The nanobody covered a surface of its target, a DUF5655 domain-containing protein, made up of several strands, their neighbouring loops and a stretch of helix. Tryptophans, histidines and aliphatic side chains lay there among charged ones.

Target sequence: MDRWTVEDALEDSRCGLAVHEAVLAALRTAGPVEVHPTRTQVAYRRRRAFAWLWWPGRWLRHPTADVVLTVSLGRVDDSPRWKEVVHPTRLHWVHHLEVSTAADVDAQVAAWLREAYDRAG

Starting nanobody: EVQLAESGGGLVEPGGSLRLSCAASGRTSGIFIMGWGRQAPGKQRELVATISRAGFTDYVDSVKGRFTISRDNAKNTVYLQMNSLKPEDTAVYYCNAVYLDSRLRMLESWGQGTQVTVSS

The predicted pose of the binder on its target:
Amino acid sequence: MDRWTVEDALEDSRCGLAVHEAVLAALRTAGPVEVHPTRTQVAYRRRRAFAWLWWPGRWLRHPTADVVLTVSLGRVDDSPRWKEVVHPTRLHWVHHLEVSTAADVDAQVAAWLREAYDRAG
Amino acid sequence: EVQLAESGGGLVEPGGSLRLSCAASGRTSGIFIMGWGRQAPGKQRELVATISRAGFTDYVDSVKGRFTISRDNAKNTVYLQMNSLKPEDTAVYYCNAVYLDSRLRMLESWGQGTQVTVSS
Repeated sequence: MDRWTVEDALEDSRCGLAVHEAVLAALRTAGPVEVHPTRTQVAYRRRRAFAWLWWPGRWLRHPTADVVLTVSLGRVDDSPRWKEVVHPTRLHWVHHLEVSTAADVDAQVAAWLREAYDRAG
Repeated sequence: EVQLAESGGGLVEPGGSLRLSCAASGRTSGIFIMGWGRQAPGKQRELVATISRAGFTDYVDSVKGRFTISRDNAKNTVYLQMNSLKPEDTAVYYCNAVYLDSRLRMLESWGQGTQVTVSS
């Protein structure tokens, strides 16, 4: 069984645990979500993972944000809030959002999370 | 999977320069961070330079101003230009990539390494 906790994945961040709670709150009305922490990230899943929360300081010496929330959509969203968009597979565009506080998980982010959630079911 | 192949290491005098190259192959469309780490004898591996797919760079303080990371996304290749080399830069240099695979798992790959020796 999984021996990693959400705390293990995010303990080096300042706000990662609070952001994690905000993500769960944003998804509360969407339905059941599985939370799968690893050593390096927290994955949010239905039949597959659709969002991830991770600490960029593991790979960057001077990260510009405390944590990154990555959201898989079936389209490119052109909001200027996305730091980067990556197209790992034909049907998935993953969008990296830099997050500095839990308040950054606002209504717009909740809508993106809900879109990703609905598509993952 | 992503496979990484380094080249460009060698022996150089202090004050000299080297350029390292790293070619990524496999499922490279999901790569969002590439970088270089190094491991000196008896020490732990440390990341020294990283670059995002969009071109944002980051360096450890000890190499800032001397090393420049760049990438060619069309070739899936990252470069490390190392100038003003010091004996302290002697290490095996490893290419690094962080990526999402076809199942959207966040993974990390390291290359086999290339030796850089700054002789005294």

All structures and outcomes here were computed, so each verdict on binding is a prediction from a modelled interface and none is a measurement. Residues are numbered sequentially along each chain, with no antibody scheme. Each trial mutated the incumbent, the best design so far, and was compared with it.

## Trial 1: A54S

In the binder's CDR2, A54 rested against target E84 and hydrogen-bonded to it through the backbone. Mutation to serine was predicted to weaken binding. The variant could not be placed reliably on the target, so no contacts explained the cost of the added hydroxyl.

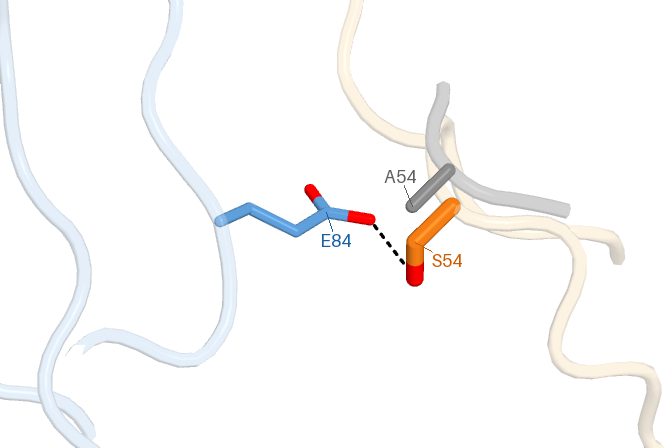
A54S beside target E84, with the old side chain gray, the new one orange and the target residue blue. In every panel, a dashed line is a polar contact in that particular model; the text goes by what most predictions agree on, which may be fewer bonds.

## Trial 2: S29V

S29V replaced a CDR1 serine that hydrogen-bonded to the backbone of P88, in a target loop. Computed binding went down. No dependable pose emerged, but valine has no hydroxyl, making the loss of that bond a plausible cause.

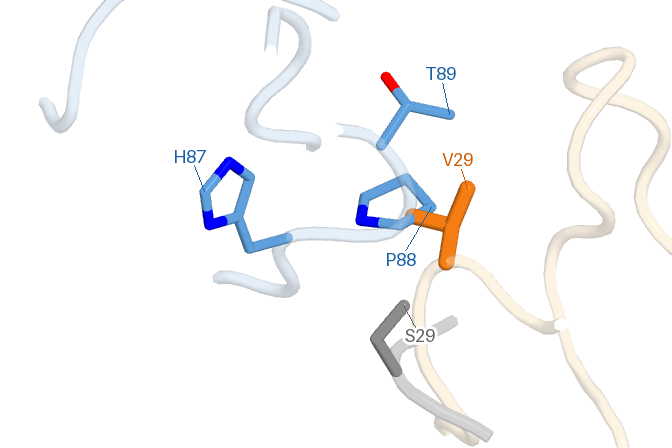
S29V laid onto the earlier design's pose, near target H87, P88 and T89.

## Trial 3: R53K and L104K

Binder R53 in CDR2 only grazed target E84. L104 in CDR3 lay against target W52, P88 and H92, with a backbone hydrogen bond to W52. With lysine at both positions, the design ranked lower, and its placement was uncertain. A charge may have been unwelcome among those rings, although neither mutation was tested alone.

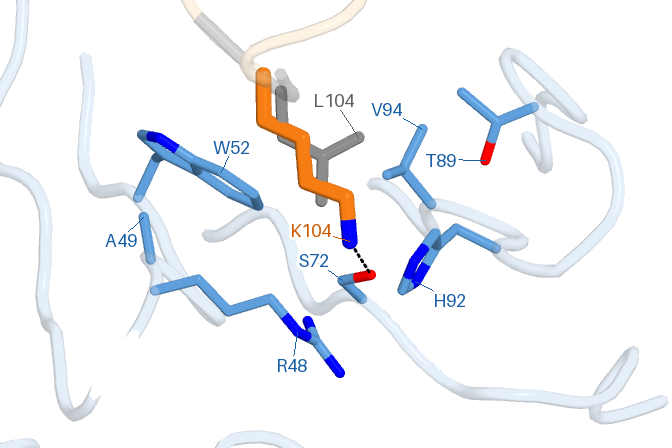
L104K among target residues including W52, H92 and V94.

## Trial 4: D58S and N96R

D58 in CDR2 packed against the target loop at R61 and H62, hydrogen-bonding to their backbones and to the histidine side chain. N96 in CDR3 scarcely reached target W59. The mutations left predicted affinity about unchanged, and the starting design remained the incumbent.

Binder S58 only brushed target H62, while binder R96 hydrogen-bonded to the backbone of target W59. Binder I33 gained target L60, but F32, L47 and S52 in the binder each lost contact with a partner. The gains may have offset the losses.

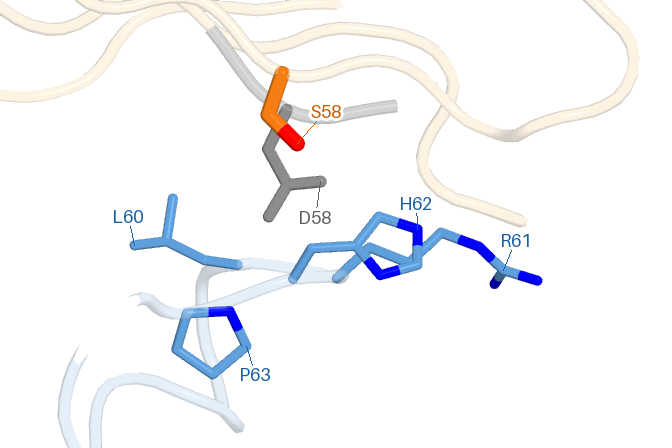
D58S beside target L60, R61, H62 and P63.

## Trial 5: F32I and T50V

F32 in CDR1 leaned on target W54 and H96, whereas T50 in CDR2 made only glancing contact with target W59 and L60. The predicted effect of the pair was negative. Without a trustworthy pose, the cause remained open, though isoleucine may have been a poor substitute for a flat ring among aromatic neighbours.

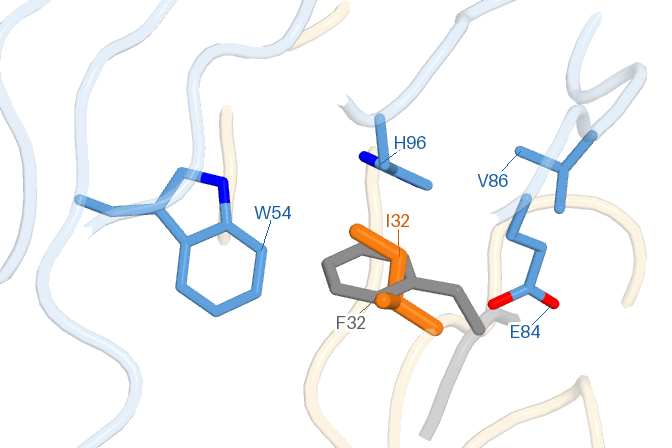
F32I near target W54, E84, V86 and H96.

## Trial 6: F32P and I33V

Binder F32, the partner of target W54 and H96, became proline. Its neighbour I33, lightly touching target W54 and W59, became valine. Predicted affinity decreased, and the binding geometry was unresolved. Proline removes the aromatic ring and constrains the backbone, either of which could have unsettled CDR1, but the shorter valine may also have contributed.

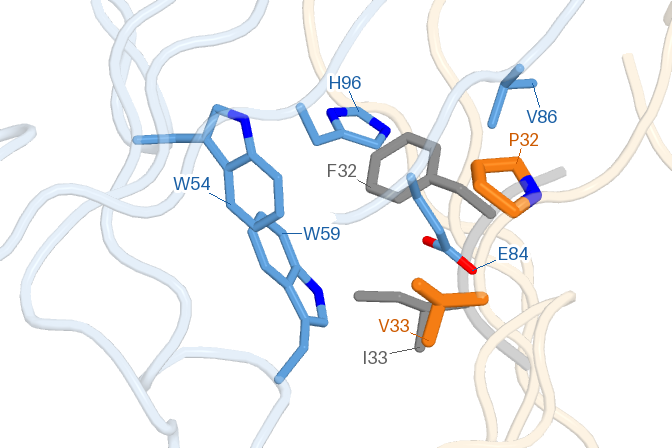
F32P and I33V laid onto the earlier design's pose, near target W54, W59 and H96.

## Trial 7: S29R and D58N

Both binder residues hydrogen-bonded to target loops, S29 at P88 and D58 at R61 and H62. The double mutant ranked lower and had no reliable pose. Arginine is much longer than serine, and asparagine trades a charged acceptor for a neutral amide, so either attachment could have suffered.

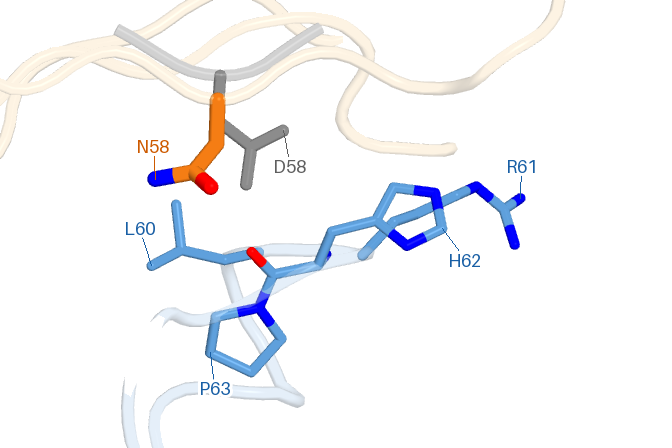
D58N beside target L60, R61, H62 and P63.

## Trial 8: R53L and V98L

Binder R53 was in marginal contact with target E84, and V98 in CDR3 sat against target W59. With leucine at both positions, computed binding went up, and this design became the incumbent.

Binder L53 formed a backbone hydrogen bond to target E84, while L98 reached target W54 as well as W59. Elsewhere, binder T50 bonded to the backbone of target W59, D58 met target L60, and M106 met target W52. Fuller packing around the tryptophans probably helped, but the credit belonged to the pair.

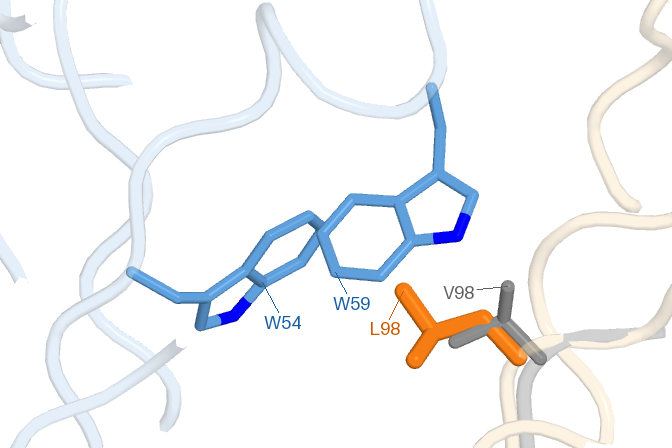
V98L beside target W54 and W59.

## Trial 9: L53Y and L104Y

In the new incumbent, L53 held its backbone bond to target E84, and L104 contacted target W52 and H92. Changing both to tyrosine was predicted to weaken binding.

Binder Y53 packed against target V86 but lacked the bond to E84. Y104 added contact with target R48 and a hydrogen bond to target H92. However, binder F32 lost target W54 and binder L100 lost target V94, suggesting that the larger rings displaced useful packing nearby.

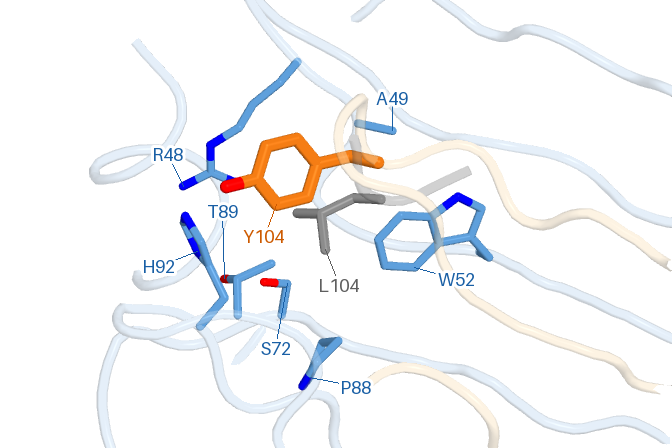
L104Y among target residues including R48, W52 and H92.

## Trial 10: S52T and R105E

S52 in CDR2 hydrogen-bonded to target E84, while R105 in CDR3 had no lasting partner. Predicted affinity increased greatly, and both mutations were carried forward.

Binder T52 kept the hydrogen bond, and E105 formed a salt bridge with target R45. Binder S29 also settled against target P88, while F56 left target K83. Reversing a positive charge near a target arginine offered the likeliest explanation, although the threonine's share was never separated.

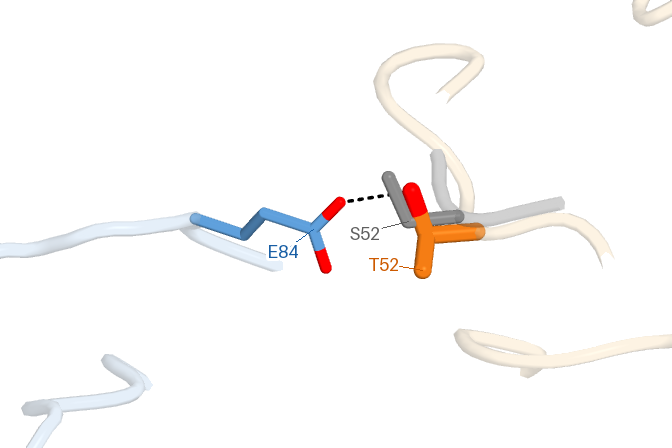
S52T beside target E84.

## Trial 11: L53N and L104Y

Binder L53 still bonded to target E84, and L104 now lay against target R48, W52 and H92. The variant ranked far lower.

Binder N53 kept the backbone bond and reached target V86. Y104 retained the leucine's partners and hydrogen-bonded to target W52, T89 and H92. Binder F32 gained target V86 and V94, but L100 again lost target V94. Polar groups must shed water to enter an interface, and the new bonds may not have repaid that cost.

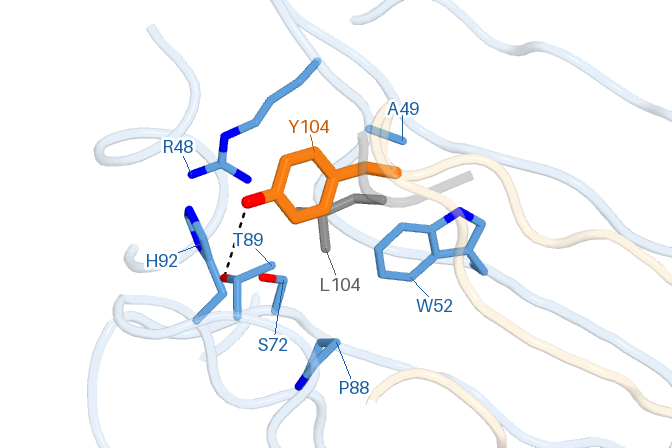
L104Y with target R48, W52, T89 and H92 among its neighbours.

## Trial 12: L104V

This mutation alone shortened the binder leucine that touched target R48, W52 and H92. Computed binding went down sharply. Valine kept target W52 and H92 but missed R48, and binder S29 no longer packed against target P88. Hydrophobicity alone was apparently insufficient here, and leucine's reach and shape seemed to matter.

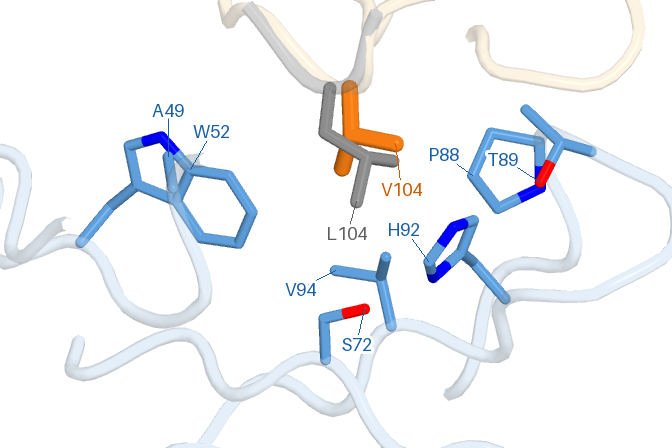
L104V near target W52, P88 and H92.

## Trial 13: N96M

Binder N96, at the fringe of target W59, became methionine. The predicted effect was strongly negative. M96 did pack against that tryptophan, and binder F56 and L104 regained target K83 and P88, respectively. Yet binder I33 lost its contacts with target W54 and W59, so the longer side chain may have crowded out a better arrangement.

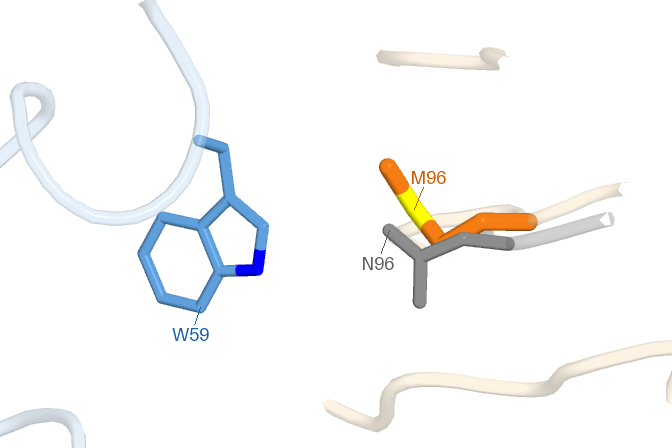
N96M beside target W59.

## Trial 14: A54S and M106R

Binder A54 contacted target E84. M106 in CDR3 nestled against target Q41, W52 and W54, with a backbone hydrogen bond to Q41. Predicted affinity decreased steeply.

Binder S54 added a hydrogen bond to target E84. R106 bonded to target Q41 and exchanged target W52 for W59. Binder I33 lost target W54 and W59, and L98 lost target W54. A charge among the tryptophans plausibly disrupted their packing, though A54S had also been unfavourable alone.

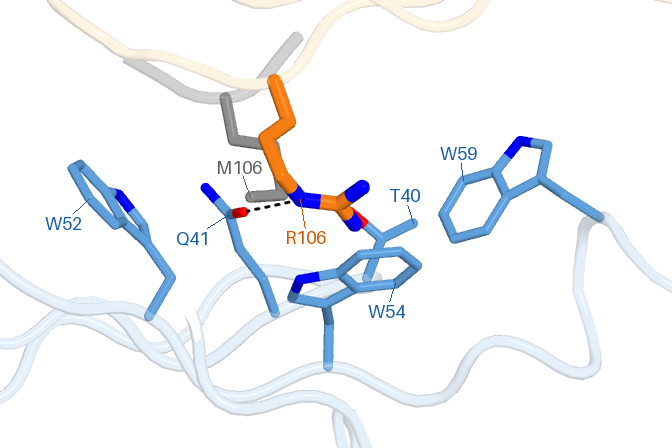
M106R near target Q41, W52, W54 and W59.

## Trial 15: F56Y and D58A

Both CDR2 residues touched target L60, and D58 also packed against and hydrogen-bonded to target R61 and H62. Together, the mutations were predicted to weaken binding.

Binder Y56 contacted target K83 instead, and A58 retained only target L60. Binder T50 and N96 gained contacts with target W59, while E108 traded its packing there for a salt bridge to target R58. These additions apparently failed to replace the aspartate's hold on the loop.

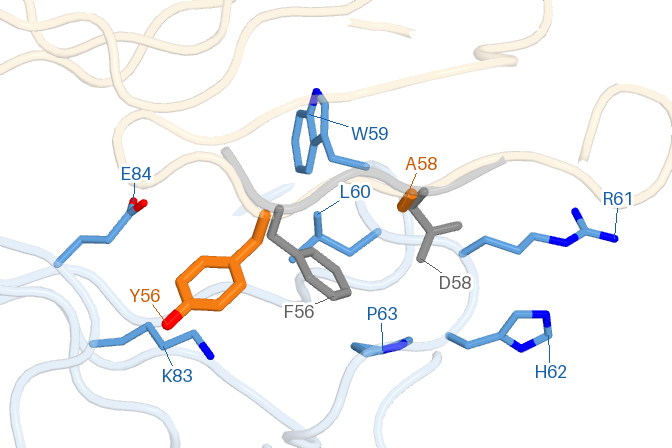
D58A and F56Y near target L60, R61, H62 and K83.

## Trial 16: I31V and F32Y

In CDR1, I31 skimmed target V86, and F32 rested on target W54 and H96. The mutant ranked far below the incumbent.

Binder V31 had no persistent contact, while Y32 kept the old partners and added target E84 and V86. Binder L53 and F56 also gained packing. The contacts did not explain the drop, although a hydroxyl partly buried near target E84 could have been costly.

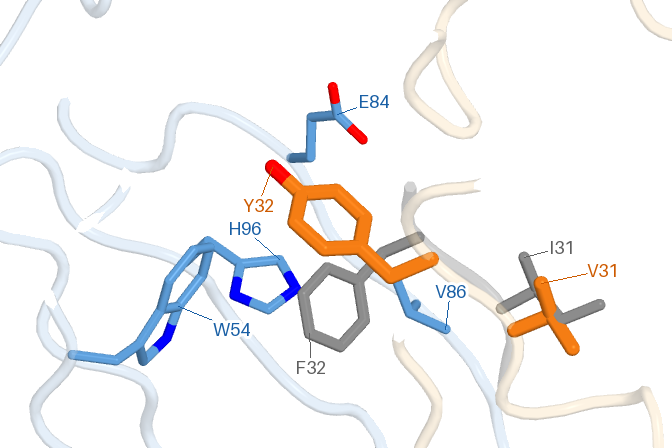
F32Y and I31V near target W54, E84, V86 and H96.

## Trial 17: L100F

L100 in CDR3 lay against target W52, P88 and V94. With phenylalanine there, predicted affinity increased, and the mutation was kept.

Binder F100 preserved those contacts and extended to target T70 and H96. Binder F32 gained target V86, although L98 lost target W54. The broader ring probably filled space over the target's strands without burying a polar group.

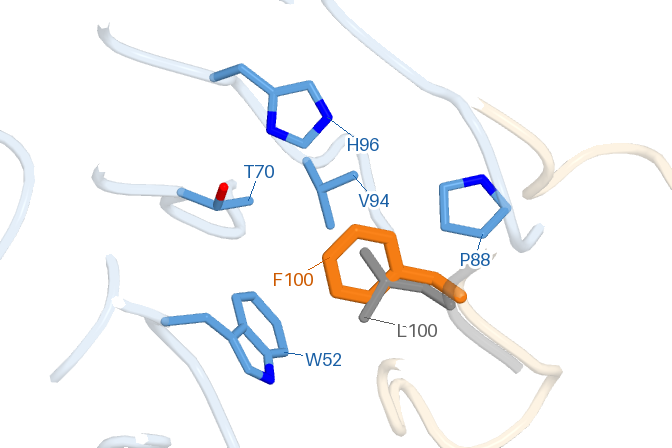
L100F among target W52, T70, P88, V94 and H96.

## What the predictions favoured

The best design carried S52T, R53L, V98L, L100F and R105E. It ranked far higher than the start, and its interface was modelled with confidence.

Final nanobody: EVQLAESGGGLVEPGGSLRLSCAASGRTSGIFIMGWGRQAPGKQRELVATITLAGFTDYVDSVKGRFTISRDNAKNTVYLQMNSLKPEDTAVYYCNALYFDSRLEMLESWGQGTQVTVSS

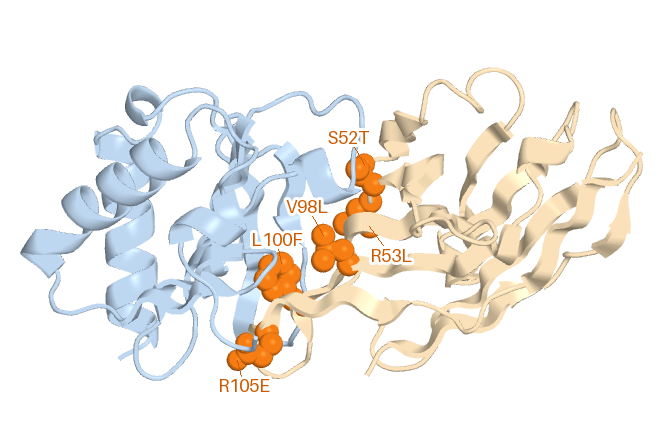
The final complex, with the target pale blue, the binder pale orange and the side chains that differ from the start as orange spheres.

The predictions favoured well-fitted nonpolar side chains around target W52, W54 and W59, supplied by binder F32, I33, L47, L98, F100, L104 and M106. Single mutations gave the clearest evidence, preferring phenylalanine to leucine at binder position 100, leucine to valine at 104, and asparagine to methionine at 96.

Around this core, they favoured specific polar partners: binder S29 for the backbone of target P88, D58 for the target loop at R61 and H62, the CDR2 backbone for target E84, and an acidic residue at 105 for target R45. Binder T50 and E108 also hydrogen-bonded to target W59. Support for binder E105 and L98 came from paired mutations, and D58 was replaced without predicted loss only by serine alongside N96R.

The binder changes to avoid were valine at 29, serine at 54 and, on the less direct evidence of pairs, positive charge at 104 or 106, tyrosine at 104, and isoleucine, proline or tyrosine at 32. Extra contacts alone did not ensure better computed binding, particularly when they brought polar groups into the nonpolar core.